Scientist: The target is the sulfur reduction protein DsrE from Bacillota: MRRYQVLFHINETAKWTALLSNVSNLLGDLAEEGIAIEVVANGPAVIGYLPGEGEVEALAAMAALAERQVDFVACGNSLRARQIQPTALPDWVRVVPAAITELVKGQAKGYIYIKL

The starting nanobody, numbered sequentially like the target, is: QVQLVESGGGLVQAGGSLRLSCAASGRTFSIYSFGWFRQAPGKEREFVAAIEAKFEDTYYADSVKGRFTISRDNAKNTVYLQMNSLKPEDTAVYYCAANRVYSRDVGSPSEYNYWGQGTQVTVSS

In silico complex, binder last:
Amino acid sequence: MRRYQVLFHINETAKWTALLSNVSNLLGDLAEEGIAIEVVANGPAVIGYLPGEGEVEALAAMAALAERQVDFVACGNSLRARQIQPTALPDWVRVVPAAITELVKGQAKGYIYIKL
Amino acid sequence: QVQLVESGGGLVQAGGSLRLSCAASGRTFSIYSFGWFRQAPGKEREFVAAIEAKFEDTYYADSVKGRFTISRDNAKNTVYLQMNSLKPEDTAVYYCAANRVYSRDVGSPSEYNYWGQGTQVTVSS
Repeated sequence: MRRYQVLFHINETAKWTALLSNVSNLLGDLAEEGIAIEVVANGPAVIGYLPGEGEVEALAAMAALAERQVDFVACGNSLRARQIQPTALPDWVRVVPAAITELVKGQAKGYIYIKL
Repeated sequence: QVQLVESGGGLVQAGGSLRLSCAASGRTFSIYSFGWFRQAPGKEREFVAAIEAKFEDTYYADSVKGRFTISRDNAKNTVYLQMNSLKPEDTAVYYCAANRVYSRDVGSPSEYNYWGQGTQVTVSS
């Protein structure tokens, strides 16, 4: 069914707005061909998932994209380093032990890697 | 946010097979990792098998490797445990468990936030 599989990688909080715009465009452009999109955040970028810490508009955009099957992922190591409990994140964020491993596994499955 | 209901347990003779099902309800089945655990009377709950979300890597306890297979069907929101070559030692209540916070310690019950009620499997000699 889906023809394209894409990993977006973000590790800078300032890149969220641009990333989300590109995700939205790509999802719209390739809807008929079928596309699976995963967003992997590590380092400081995991803060963007926190209610009250990230920008209100960005978090609302993420939630809307998650309803459209975009998979949002946080690095567990990055959360631990910042003393962020995984339960503090919205219920649509998946937490993996390490972002680098998720990125490797996704690319091994044929996901296209994009970092802005 | 996810509710789990197991089915497919029963009585089977040694050497036989059973397939357990775990029906999941709620949003976003596809982002959950799932595990099967079992508990025999007087024993602690022990790990049987796990399957990750997304890339679906699988993990098994040594005691079941080669005999049991975990799988998931995201279209049906269901996780399966195919149990072959059953032994009396496999007799237990089998529980389905889920989490969306994946840990490398997939064998620890404390890493799973959602649990089913269990289904009895009894293997007779």

Colleague: The structures, and every verdict on whether binding rises, falls or holds, are computed rather than measured.

Scientist: The first trial changes the binder's Y to E at position 102 and D to S at 105. What happens?

Colleague: Predicted binding is improved, making this the running best. In CDR3, the glutamate keeps tyrosine's backbone hydrogen bond to target V95, trades packing on P97 for V96, and gains a salt bridge to R94. That bridge may help, despite the target's own E102 nearby. Neither residue at 105 makes steady contact.

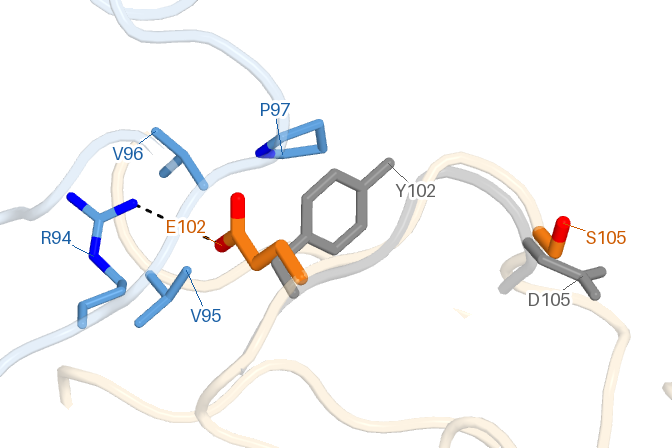
Y to E at 102 and D to S at 105 near target R94, V95 and P97, with old side chains gray, new ones orange and target residues blue. In every panel, a dashed line is a polar contact in that particular model; some don't hold up in repeat predictions, and the text doesn't count them.

Scientist: What about K to S at position 54 with E to R at 102?

Colleague: The pair is predicted to be advantageous and is carried forward. In CDR2, serine gives up lysine's salt bridges to target E38 and D71 but hydrogen-bonds to target R94 and E102. Binder A53 now packs against R94, so a smaller residue may fit better here. The arginine keeps the V95 bond but loses the R94 bridge and approaches the target's positive K105.

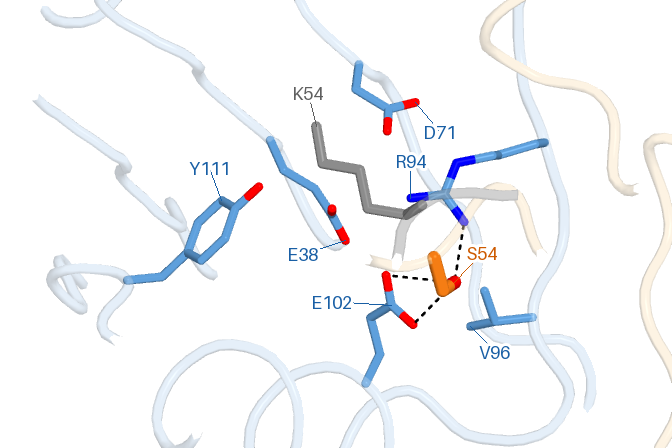
K to S at 54, with target E38, D71, R94 and E102.

Scientist: And V to S at position 101 with S to T at 103?

Colleague: Predicted binding is sharply reduced. Valine packs against target P86 and V95, whereas serine reaches only V95, and binder R102 loses its backbone bond there. Position 103 only grazes P97 either way, so I suspect the lost hydrophobic packing.

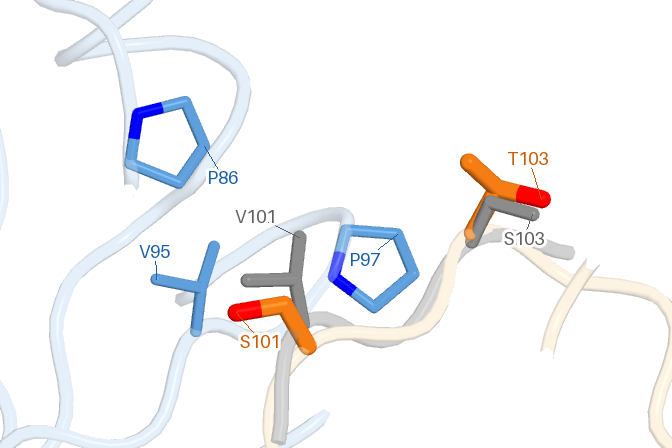
V to S at 101 and S to T at 103, with target P86, V95 and P97.

Scientist: How does F to W at position 55 fare with R to K at 100?

Colleague: Together they are predicted to be damaging. Tryptophan keeps phenylalanine's contacts, adds target L7 and E38, and hydrogen-bonds to target E102. Lysine swaps arginine's bond to the target's P90 backbone for one to D91, while binder R27 loses its D91 salt bridge. Extra contacts don't guarantee a gain, though either substitution could be responsible.

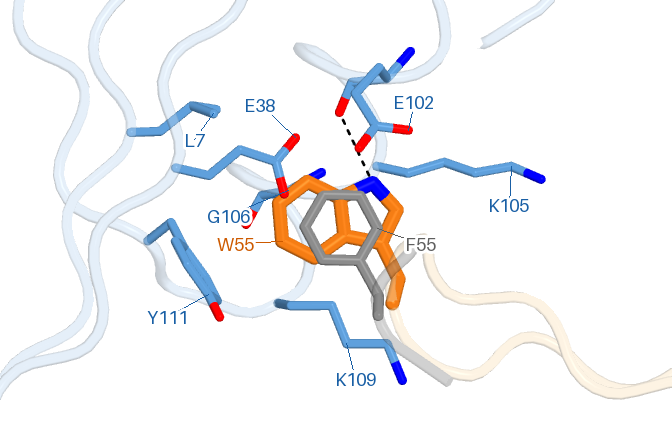
F to W at 55, with target L7, E38, E102 and K105.

Scientist: Next is I to V at position 31 with V to A at 101.

Colleague: Predicted binding is greatly reduced. In CDR1, valine still packs against target W92 and R94. Alanine at 101, however, loses target V95, and both flanking binder residues lose their backbone bonds to it. V101 may hold CDR3 against that strand.

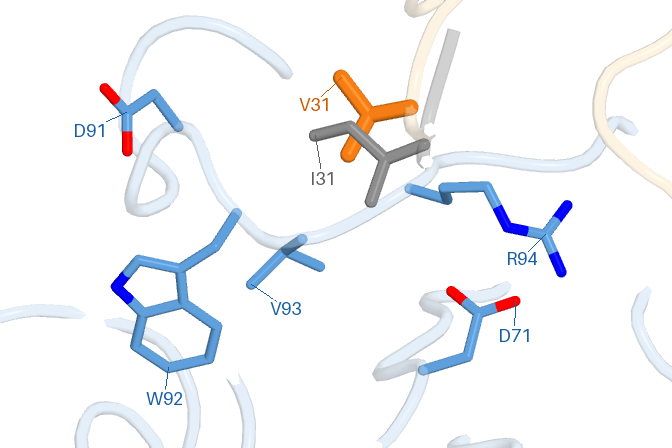
I to V at 31, with target W92 and R94.

Scientist: What follows from R to M at position 100 with V to S at 101?

Colleague: A large reduction in predicted binding. Arginine bonds to the backbone of target P90, V93 and V95. Methionine, with no side-chain hydrogen-bond donors, merely brushes D91, and serine loses valine's packing. The running best stands.

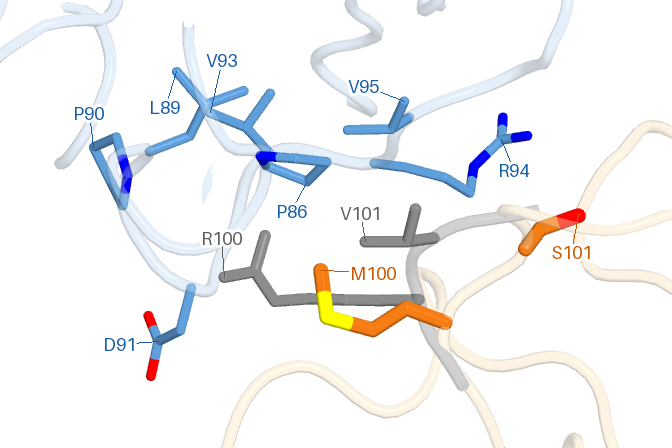
R to M at 100 and V to S at 101, with target P86, P90, V93 and V95.

Scientist: Take S to Q at position 54 with S to V at 103.

Colleague: That is predicted to be very damaging. The binder shifts, and glutamine lies against target A36 and Q69, without serine's bonds to target R94 and E102. Valine loses a marginal contact with P97. The longer side chain at 54 may fit poorly, although lysine was accommodated there.

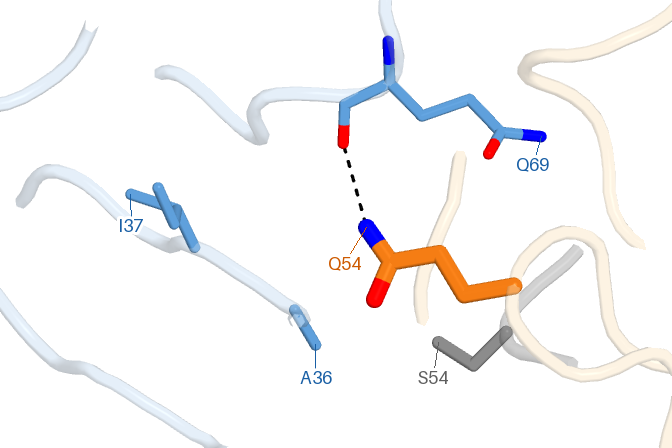
S to Q at 54, with the old binder laid onto the new pose near target A36 and Q69.

Scientist: What of S to W at position 30 with R to E at 102?

Colleague: Predicted binding is improved, and both are kept. Serine scarcely reaches target Q69, while tryptophan's broad ring packs against it and A66. Glutamate regains the R94 bridge and removes a positive charge near target K105. Since both charge swaps at 102 have accompanied gains, their partner substitutions may matter more.

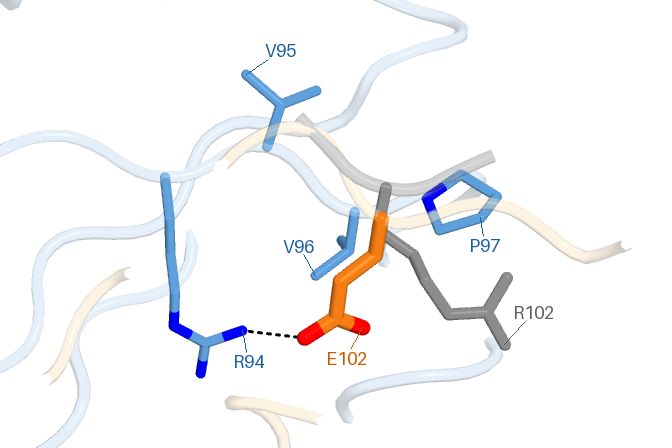
R to E at 102, with target R94, V95, V96 and P97.

Scientist: Then S to N at position 33 with E to Y at 52?

Colleague: These are predicted to be advantageous, giving a new running best. Position 33 makes no steady contact before or after, and tyrosine forfeits glutamate's salt bridge to target K105. Binder E102 also loses its R94 bridge, while gaining packing on P97. The contacts don't explain this gain.

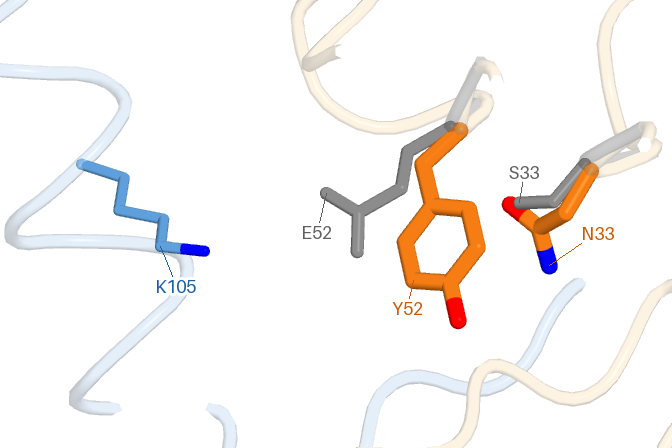
E to Y at 52 and S to N at 33, with target K105.

Scientist: How about D to Y at position 57 with E to F at 102?

Colleague: Predicted binding is much reduced. Aspartate forms salt bridges with target K105 and K109. Tyrosine packs against both and bonds to the K105 backbone, but offers no complementary charge. Phenylalanine loses the V95 bond and hardly reaches P97. Either loss could matter.

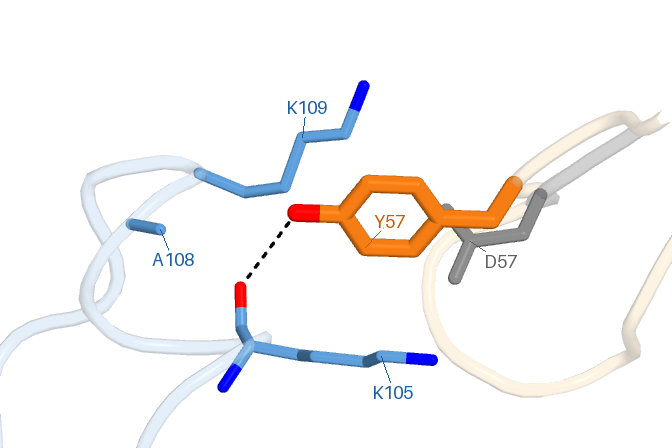
D to Y at 57, with target K105 and K109.

Scientist: And R to K at position 27 with A to D at 53?

Colleague: The prediction is that they are severely damaging. Lysine keeps the charge but neither of arginine's salt bridges to target E67 and D91, perhaps lacking its reach. Aspartate loses alanine's packing against target R94 and forms no bridge in return.

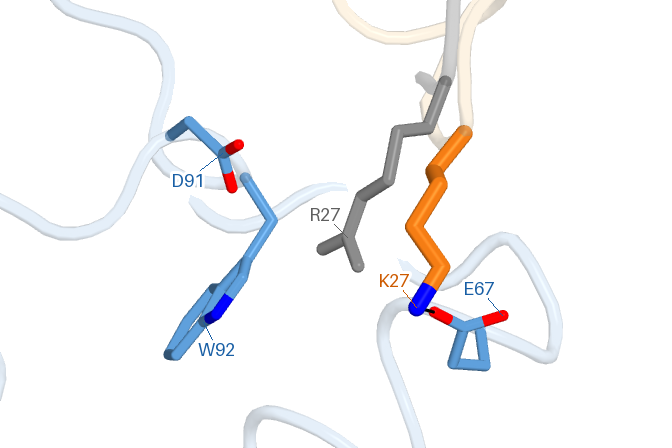
R to K at 27, with target E67, D91 and W92.

Scientist: Suppose we change F to I at position 55 and R to F at 104.

Colleague: Predicted binding is strongly reduced. The ring at 55 covers target E102, K105, G106, K109 and Y111, while isoleucine reaches just K105 and Y111. Hydrophobicity alone seems insufficient, though position 104 also loses most of its contact with target P97.

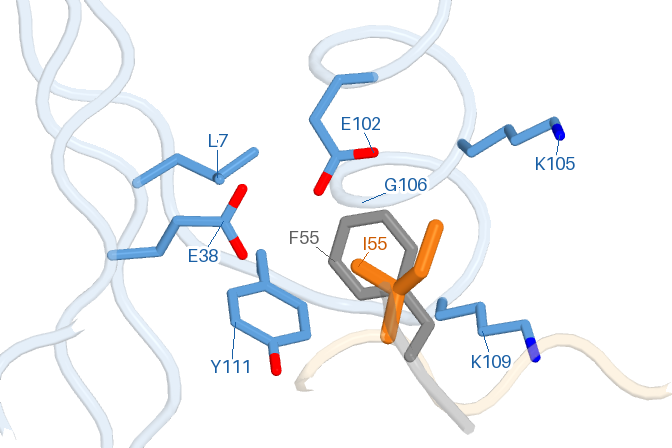
F to I at 55, with target E102, K105, G106, K109 and Y111.

Scientist: What does F to V at position 55 do with E to Y at 102?

Colleague: It is predicted to be highly damaging. No reliable pose emerges, so the new contacts can't be read. The starting design accommodates tyrosine at 102, which points tentatively to the lost ring at 55.

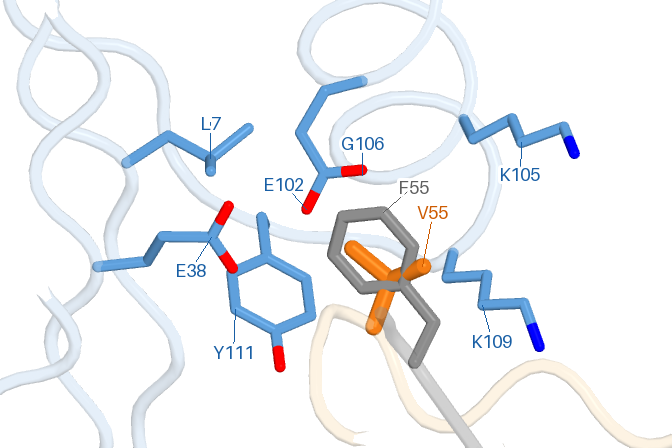
F to V at 55, with target K105, K109 and Y111.

Scientist: And T to P at position 28 with I to L at 31?

Colleague: Predicted binding is reduced. Proline loses threonine's packing against target W92, while leucine keeps isoleucine's contacts with W92 and R94. Binder R100 also loses its bonds to the backbone of P86 and L89. Proline's rigidity may reshape CDR1.

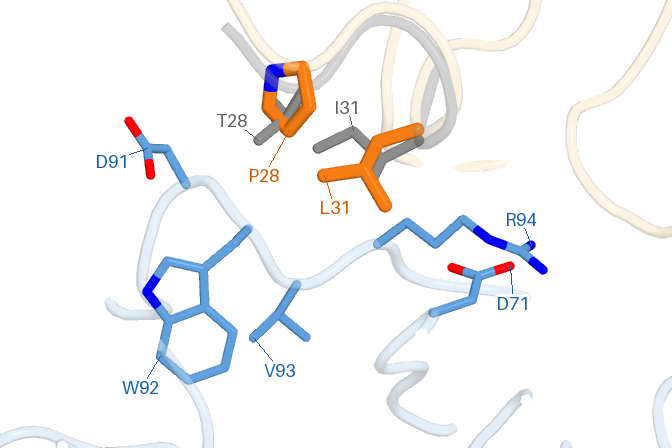
I to L at 31 and T to P at 28, with target W92 and R94.

Scientist: What about W to H at position 30 with F to T at 55?

Colleague: Predicted binding is reduced by a wide margin. Histidine keeps the contact with target Q69, adds D71 and bonds to the V70 backbone. Threonine retains only K105 and K109 from phenylalanine's patch, making it the likelier cause.

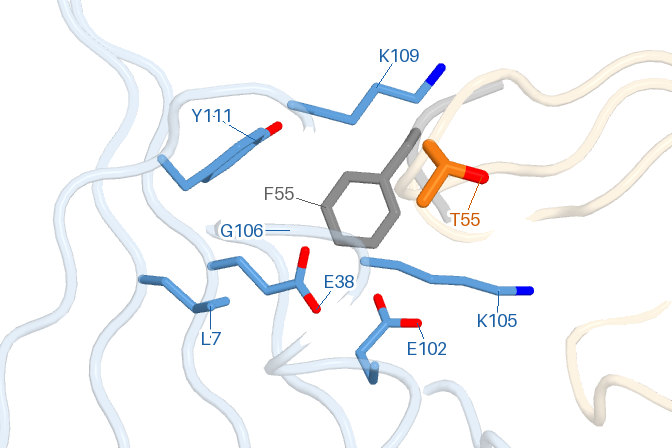
F to T at 55, with target K105, K109 and Y111.

Scientist: Which design is best overall?

Colleague: The one from the ninth trial, with predicted binding greatly improved over the start and a confidently modelled interface. It carries W30, N33, Y52, S54, E102 and S105: QVQLVESGGGLVQAGGSLRLSCAASGRTFWIYNFGWFRQAPGKEREFVAAIYASFEDTYYADSVKGRFTISRDNAKNTVYLQMNSLKPEDTAVYYCAANRVESRSVGSPSEYNYWGQGTQVTVSS

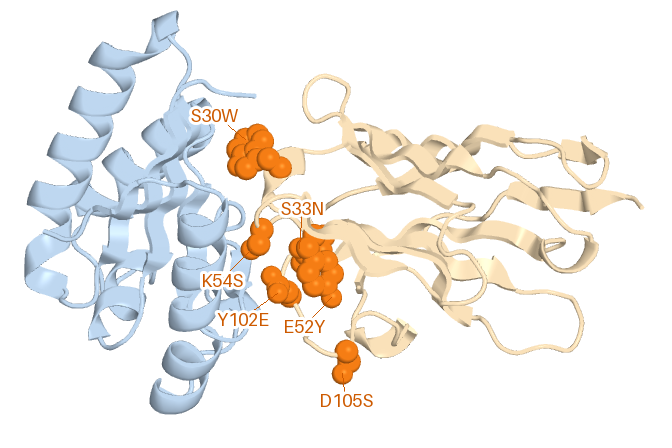
The final complex, with the target pale blue, the binder pale orange and side chains that differ from the start as orange spheres.

Scientist: So what does this target want from a binder?

Colleague: Substitutions came in pairs, so individual roles remain inferences. In CDR3, the predictions favor arginine at 100 bonding to the target's backbone, hydrophobic valine at 101 against P86 and V95, and backbone bonds to V95 from 100 and 102. Either charge can serve at 102.

In CDR2, they favor small residues at 53 and 54 beside target R94, phenylalanine at 55 against the helix bearing K105 and K109, and an acid at 57 pairing with those lysines. In CDR1, they favor arginine at 27 for target E67 and D91, threonine at 28 and isoleucine at 31 against W92, and tryptophan at 30 against Q69.

They argue against shrinking binder residues 55 or 101, replacing R100, or assuming that a similar side chain or an extra contact makes a substitution safe.